A binding site built mainly from β-strands poses a mixed chemical problem. This one offered valines, a cysteine and tyrosines that could be buried, but scattered among them were acidic and basic side chains that would need either water or a polar partner. The target was a BFN domain-containing protein from unclassified Candidatus Micrarchaeota, and the binder was a helical miniprotein of 63 residues. All structures and binding effects described here came from computation, and none was measured.

Target sequence: MKLSTEGKPFRIGLDLASTNVPSLVGELRSKKFTGYLALCVKGRSGVEEAQALFDAGKIVACTYEYYKYEVLIEGEPAFKRLINACAAGYGVVDTYSLDEDALHLALVGNERAVFLAGDKPVQPPKVFSAALEEEAKALMEAQREDLLKKYKLANLKQVQK

Starting binder: MSEKEREEERQRRKIKRIRFLQKLLDEDDSLSDEEIQSILKEIQRLKATLTPEAKVELIYGPN

Structure prediction before any mutation:
């Protein structure tokens, strides 16, 4: 997620194994928190990171990154991955507050990450799933093959000219 | 070397260290539970010291 500032630390370095993320999100909602939550986990194939942007306690944007594949997921699909990531065996939760100007700049800079979350609670699955990772990996592979086909087609057209 | 160039070099070294730790978590099957959690915390601590430009480089830059 592109941020103009890091923000102010609110709760930093929380161990995921000892953190009830649904309760934390509920607390952020009741306090009308403005800022972001970062959840960094070890998935099946390495580090994965979710970031959720809060506007007065409401989640308004989310990103999810798979570092191994260099894939960034944005919006509601990223929020689904954040929910799954809460079930990971290893992770760190950080929260940072943002003022209203920094929030506005974040929303403008991350338009594709914006979505309507509603008031649905964060309900993690009982077991961390790699199924969403396999979908992201398949997307990365398909995009790479499509770029290679376009590159080969462009080179063929140059030779025919 | 200017102070701007020294700061840019410090940021590049942090990015390399973060990427090394990420790779370690992906490839090393011998890490204990405590080591895995400690490496994740160190990654987040280092990321908190990056400039906004360096955070973009970490995410979108070449490996």
């Amino acid at each position: 997620m592109k941020l103009s500032t890091e923000g102010k630390p609110f709760r930093i370095g929380l161990d995921l194994a000892s953190t009830n993320v649904p309760s934390l999100v509920g607390e952020l909602r009741s306090k009308k928190f403005t800022g972001y939550l970062a959840l960094c986990v070890k998935g099946r194939s390495g580090v994965e990171e979710a970031q959720a942007l809060f506007d007065a306690g409401k989640i308004v944007a989310c990103t999810y990154e798979y570092y191994k594949y260099e894939v960034l997921i944005e919006g509601e699909p990223a929020f689904k991955r954040l929910i799954n990531a809460c079930a990971a065996g290893y992770g760190v939760v950080d929260t940072y507050s943002l003022d209203e100007d920094a929030l506005h700049l974040a929303l403008v800079g991350n338009e594709r990450a914006v979505f309507l979350a509603g008031d649905k609670p964060v309900q993690p699955p009982k077991v961390f799933s790699a199924a969403l990772e396999e979908e992201a990996k398949a997307l990365m592979e398909a995009q790479r093959e499509d770029l290679l086909k376009k590159y080969k087609l462009a080179n063929l057209k140059q030779v025919q000219k | 070397m200017s102070e701007k160039e020294r700061e840019e070099e410090r940021q590049r070294r942090k990015i390399k260290r973060i990427r090394f730790l990420q790779k370690l978590l992906d490839e090393d099957d011998s890490l204990s539970d405590e080591e895995i959690q400690s490496i994740l915390k160190e990654i987040q601590r280092l990321k908190a010291t990056l400039t906004p430009e360096a955070k973009v480089e970490l995410i979108y830059g070449p490996n």

In the starting model, the binder's second helix ran across the site, from target Y90 past C40 and V92 to E49 and D94. The first helix lay against target V47, Y67 and K68, and the third reached E6, E65 and L72. Each design was made from the baseline, meaning the best design up to that point, and compared with it. Changes always refer to binder residues.

The first design, Q22F in helix 1, ranked far higher than the start. The glutamine had rested against target V47 and Y67, and the phenylalanine kept both partners. An aromatic ring probably suited this nonpolar patch better than an amide, which is costly to take out of water. Binder L58 also came to touch target Y67, while binder L25 lost target V47 and binder D26 lost target S45 and K68. Q22F entered the baseline.

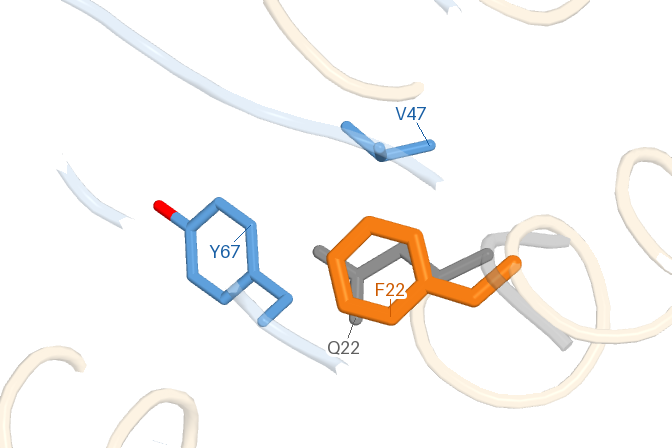
Q22F beside target V47 and Y67, with the old side chain in gray, the new one in orange and target residues in blue. The close-ups each come from a single predicted structure, whose polar contacts are dashed; a bond that most other predictions lack is treated as absent in the text.

For L40F, in the middle of helix 2, the predicted effect was strongly negative. The leucine had sat against target Y90 and G91, but the variant could not be placed reliably on the target. A rigid ring may have been too bulky for this spot, and leucine stayed.

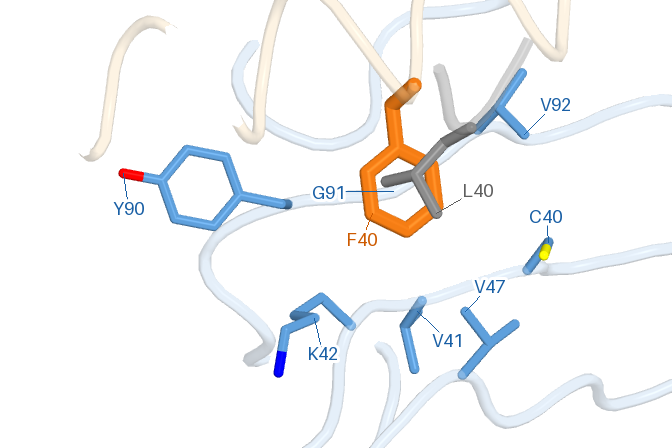
L40F amid target C40, V41, K42, V47, Y90 and G91.

I36W, one turn earlier in the same helix, ranked far lower. Isoleucine had leaned on target Y90, and with tryptophan no trustworthy binding mode emerged. Two aromatic rings can stack well, but only if the geometry permits, and here it apparently did not.

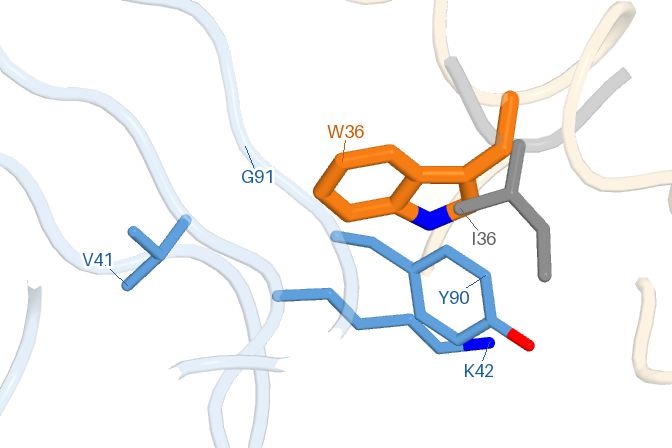
I36W near target K42 and Y90.

K47L, toward the end of helix 2, had a positive predicted effect. The lysine had formed salt bridges with target E49 and E65 and a hydrogen bond with Y67, whereas the leucine simply lay against Y67. Elsewhere, binder L40 gained target K42, binder I43 gained target V47, and binder Q44 hydrogen-bonded to the backbone of target A38. Nonpolar contact and a slightly different seating of the helix seem to have outweighed the lost ion pairs, which often repay little of their desolvation cost. The baseline now carried Q22F/K47L.

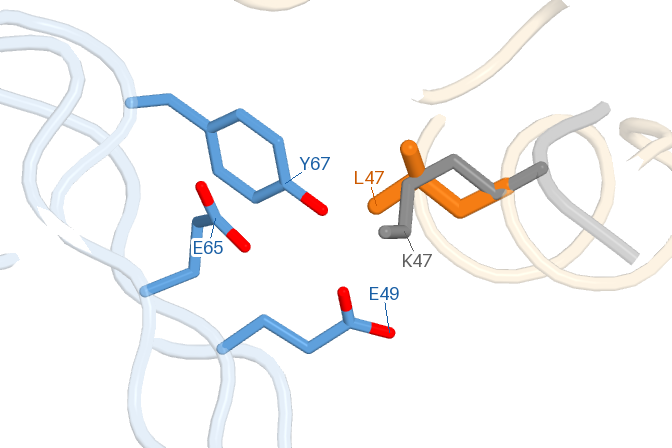
K47L with target E49, E65 and Y67.

With K55Q in helix 3, the design ranked lower. In the baseline this lysine paired with target E49. The glutamine instead touched target K2 and hydrogen-bonded to its backbone, and a few contacts appeared along helix 2. These evidently did not replace the salt bridge, which may have mattered more once binder K47 was gone. K55 was retained.

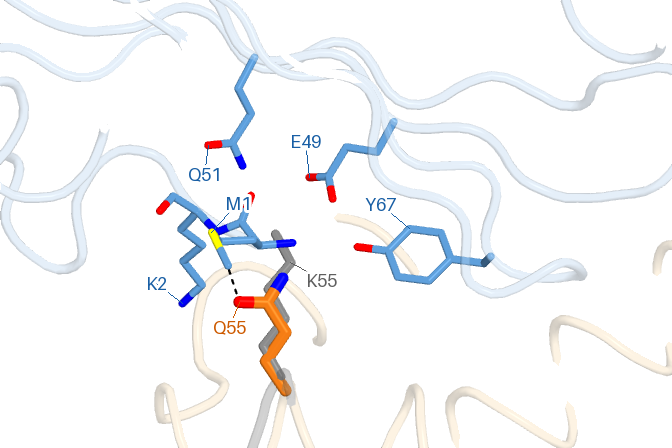
K55Q with target K2, E49 and Y67.

The predicted effect of L40I was strongly negative. Leucine now touched target V41, K42 and Y90. Isoleucine kept K42 but traded the others for C40 and G91, and binder L58 lost target Y67. The two side chains are isomers, so shape was the likely cause: isoleucine branches at the β-carbon, placing its bulk next to the helix backbone.

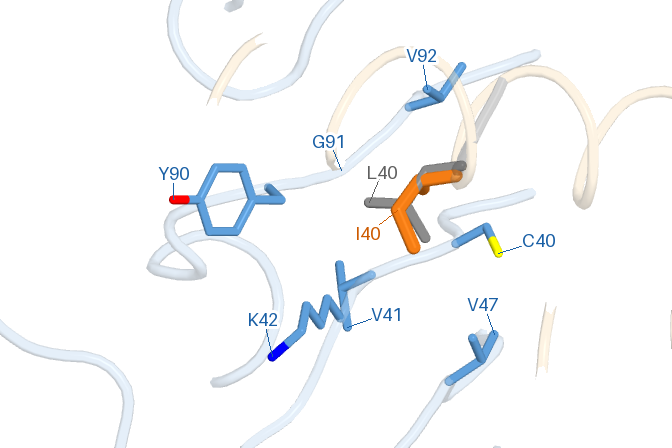
L40I among target C40, V41, K42, Y90 and G91.

Q37Y/K41N, both in helix 2, left the ranking about the same. Binder Q37 had hydrogen-bonded to target D15 and the backbone of G91, while the tyrosine bonded to the backbone of G13 and lay against D15 and V92. Binder K41 had paired with target D15 and covered V92, but the asparagine only grazed G13 and V92. Binder L40 and I43 each lost contact with a target valine. Gains and losses may have cancelled, and neither change was kept.

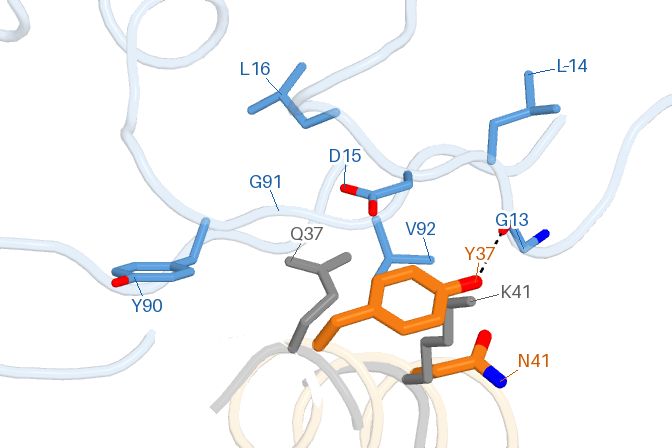
Q37Y/K41N near target G13, D15, G91 and V92.

I36L ranked lower than the baseline. The leucine preserved the contact with target Y90 and added one with K42, so the contacts did not explain the decline. The particular shape of isoleucine may have fitted the tyrosine better.

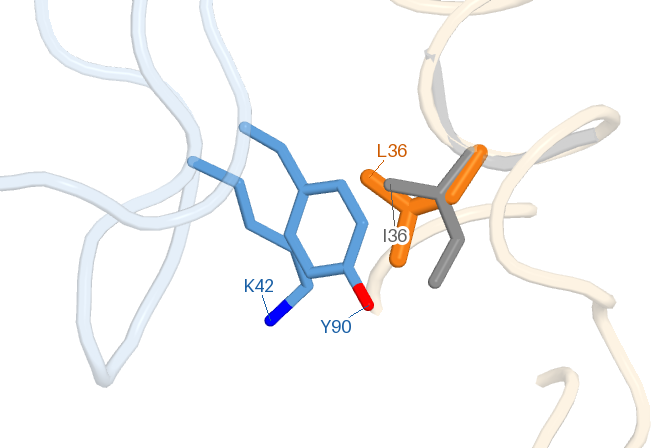
I36L beside target K42 and Y90.

Combining L40P in helix 2 with Y60K in helix 3 gave a strongly negative predicted effect. Binder L40 had been seated against target V41, K42 and Y90, whereas Y60 only brushed target E70. The variant had no dependable placement. Proline was the likelier culprit, since it disrupts a helix's backbone hydrogen bonding, but the two changes were not tested separately.

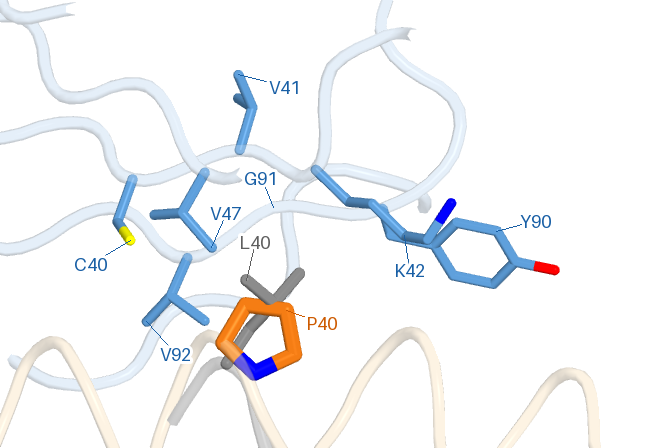
L40P, overlaid on the baseline's pose, near target V41, K42 and Y90.

Q44I/A48H, on successive turns of helix 2, made little difference to the ranking. Isoleucine gave up the glutamine's hydrogen bond to the backbone of target A38 but touched A38, C40, V92 and D94. The alanine had scarcely reached target E6 and Y96, while histidine contacted both and hydrogen-bonded to target Y36. The wider footprint brought no clear benefit, perhaps because a nonpolar side chain now lay against an aspartate. The baseline was unchanged.

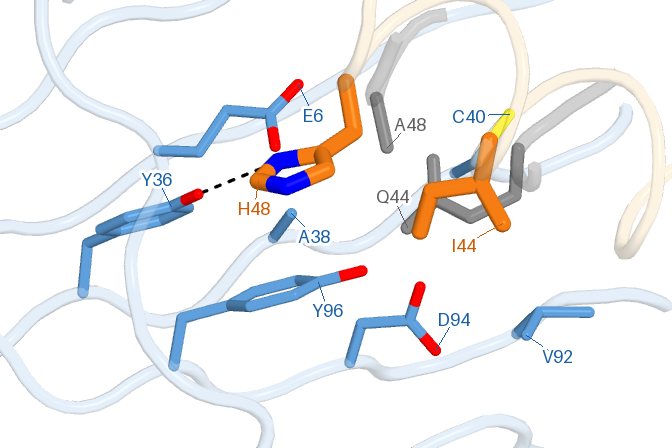
Q44I/A48H with target E6, Y36, A38, C40, V92, D94 and Y96.

The predicted effect of Y60E was roughly neutral. Both tyrosine and glutamate made only glancing contact with target E70. That an acid was tolerated near another acid suggested a peripheral position, largely open to solvent. The change was not adopted.

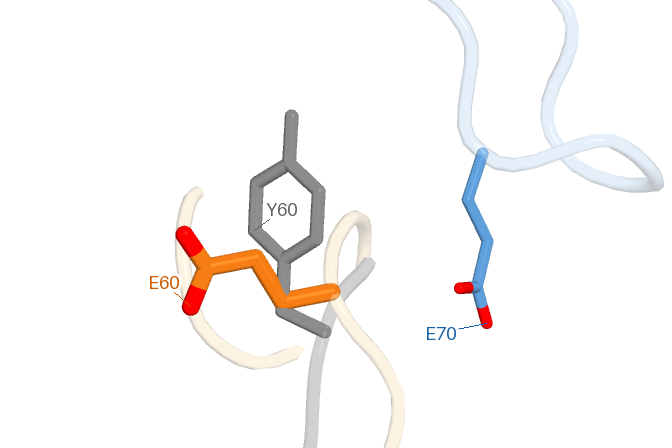
Y60E near target E70.

I36F/I59L ranked far lower. Binder I36 had rested on target Y90, and binder I59, in helix 3, on target E65, Y67 and E70. No convincing complex was obtained for the variant, so its contacts could not be compared. The result agreed with the earlier changes at position 36, although I59L may also have contributed.

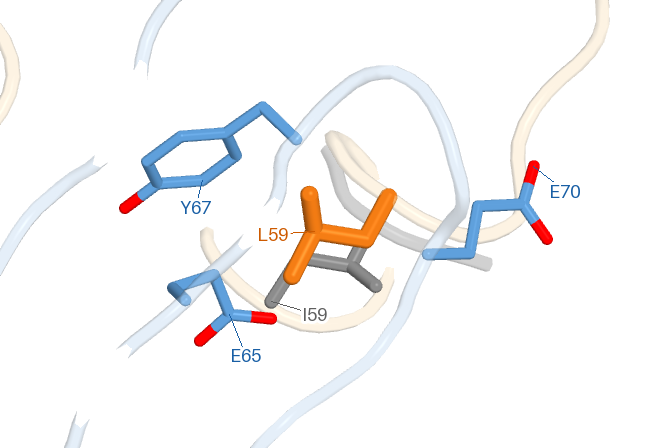
I59L, overlaid on the baseline's pose, with target E65, Y67 and E70.

For I36W/Q37V, the predicted effect was strongly negative. Tryptophan touched target K42 and Y90, and valine stayed against target D15 but could not make the glutamine's hydrogen bonds to D15 and G91. Binder K41 and Q44 picked up contacts, while binder L40 lost target K42 and binder I43 lost target V47. Since I36W alone had already ranked far lower, the cost of Q37V remained unknown.

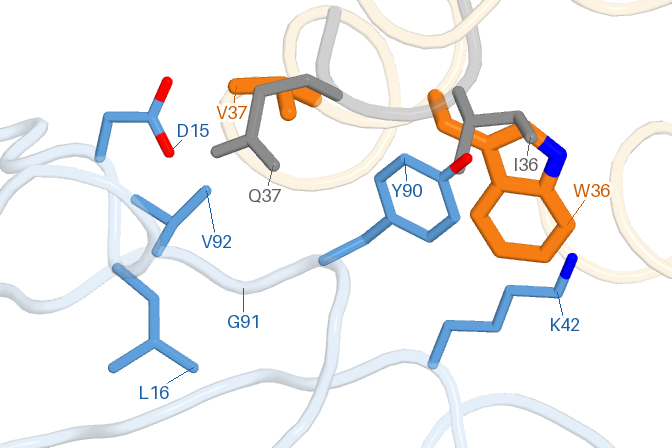
I36W/Q37V with target D15, K42, Y90 and G91.

Shortening a helix 2 side chain with I43V left the design about level with the baseline. Isoleucine had pressed against target V47, whereas valine only skimmed V47 and C40. The missing methyl group apparently contributed little, and I43 stayed in place.

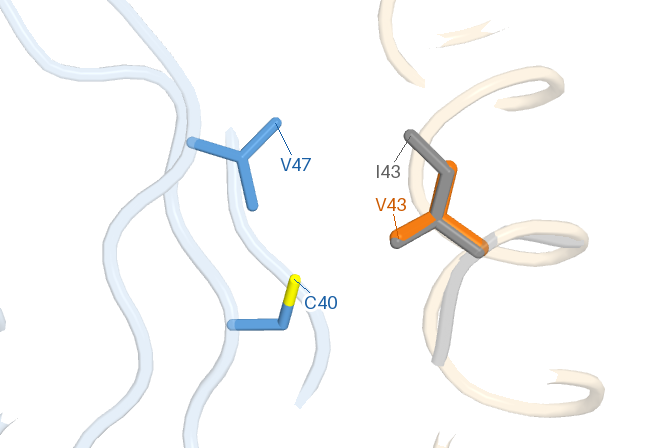
I43V beside target C40 and V47.

Q37K/K55M ranked far lower. The new lysine formed a salt bridge with target D15 in place of the glutamine's hydrogen bonds to D15 and G91. Methionine at 55 lost the salt bridge with target E49 and hardly reached Y67, and binder L58 also left that tyrosine. Either change could have been responsible, but the result was consistent with K55Q in suggesting that the charge at 55 was useful.

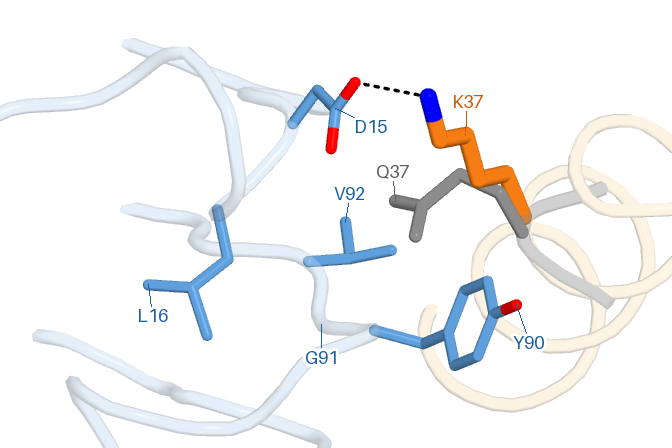
Q37K with target D15, Y90 and G91.

L40V had a strongly negative predicted effect. The leucine's contacts with target V41, K42 and Y90 gave way to a model too uncertain to interpret. Valine is β-branched like isoleucine and shorter still, so it probably combined an awkward shape with too little reach.

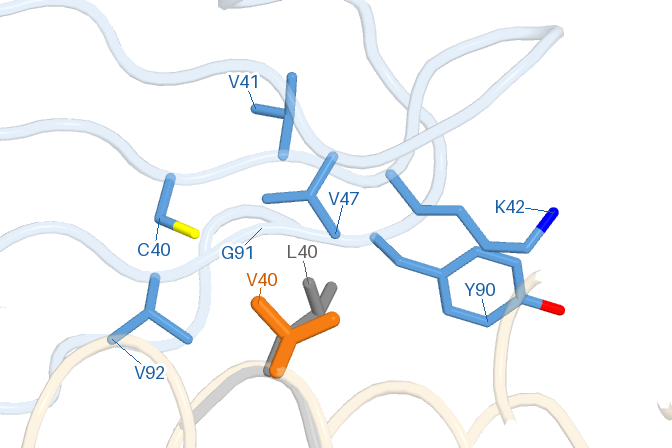
L40V, overlaid on the baseline's pose, near target V41, K42 and Y90.

The design carrying F22L/K55E ranked far lower. Leucine at 22 still touched target V47 and Y67, though with a smaller side chain. Glutamate at 55 lost the pairing with target E49, hydrogen-bonded to the backbone of target M1 and sat close to the like charge of target E65. Contacts shifted along helix 2, and binder I59 lost target Y67. Charge repulsion was a plausible cause, but its share could not be separated from the loss of the ring at 22.

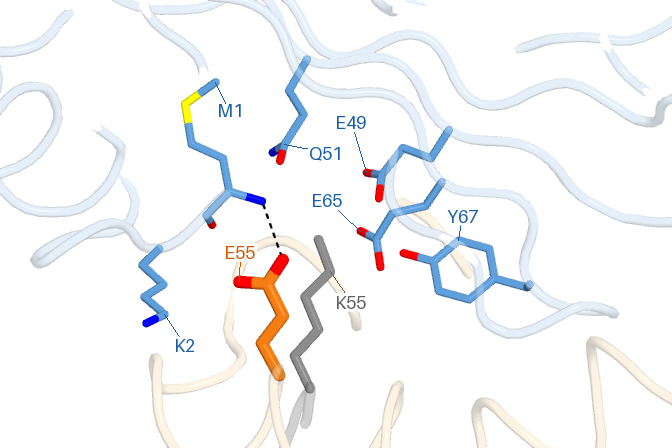
K55E with target M1, E49, E65 and Y67.

L40M/Q44R ranked higher. Methionine kept target V41 and K42, gave up Y90, and gained C40 and V47. Arginine lost the glutamine's hydrogen bond to target A38, but stayed against C40, V92 and D94 and formed salt bridges with E49 and D94. Binder L25 also gained target K42. The flexible, unbranched methionine probably fitted where rings and β-branches had not, while arginine offered a hydrocarbon stem to the nonpolar residues and a positive tip to the acids. Neither change was tested alone, so the credit belonged to the pair, and both were kept.

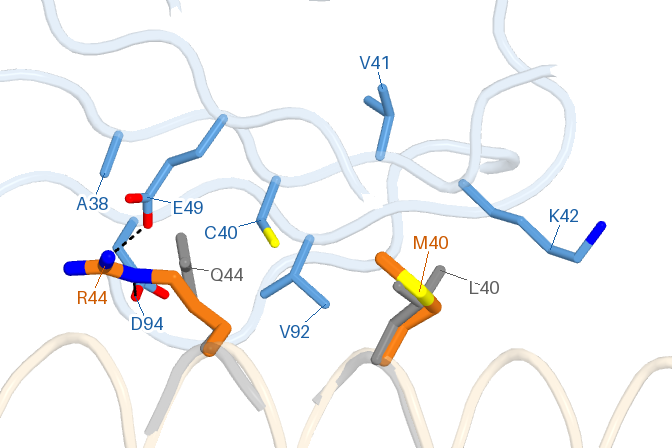
L40M/Q44R with target C40, V41, K42, E49, V92 and D94.

The best design overall was therefore Q22F/L40M/Q44R/K47L. It ranked far higher than the start, and its interface was predicted with confidence.

Final binder: MSEKEREEERQRRKIKRIRFLFKLLDEDDSLSDEEIQSIMKEIRRLLATLTPEAKVELIYGPN

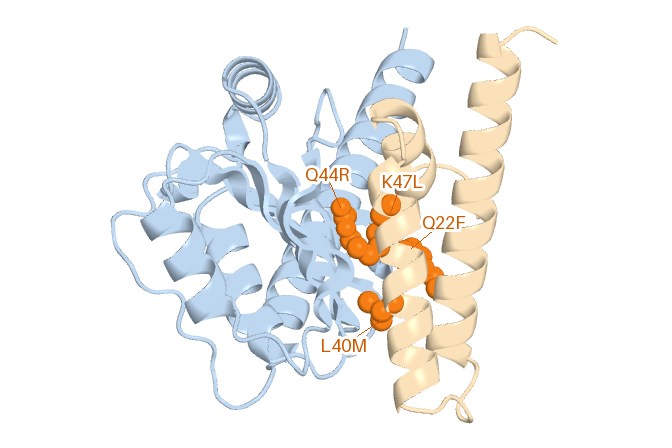
The final complex, with the target in pale blue, the binder in pale orange and the side chains that differ from the start as orange spheres.

Taken together, the predictions favored nonpolar cover for target V47 and Y67, supplied by phenylalanine at binder position 22 and leucine at 47, with L58 and I59 also resting on the tyrosine. Near target Y90 and the strand holding C40 to K42, exact shape appeared to matter. Isoleucine was preferred at binder position 36, and position 40 accepted leucine or, alongside R44, methionine. For the acids at target E49 and D94, the predictions favored positive partners, namely binder K55 and R44, with R45 also pairing with D94 in the final model. Binder D33 and Q37 supplied hydrogen bonds to target Y90 and G91, though their individual worth was not isolated, and positions 43 and 60 tolerated the modest tests made of them alone. The predictions argued against leucine or aromatic rings at 36, against rings, β-branching or proline at 40, and against removing or reversing the charge at 55.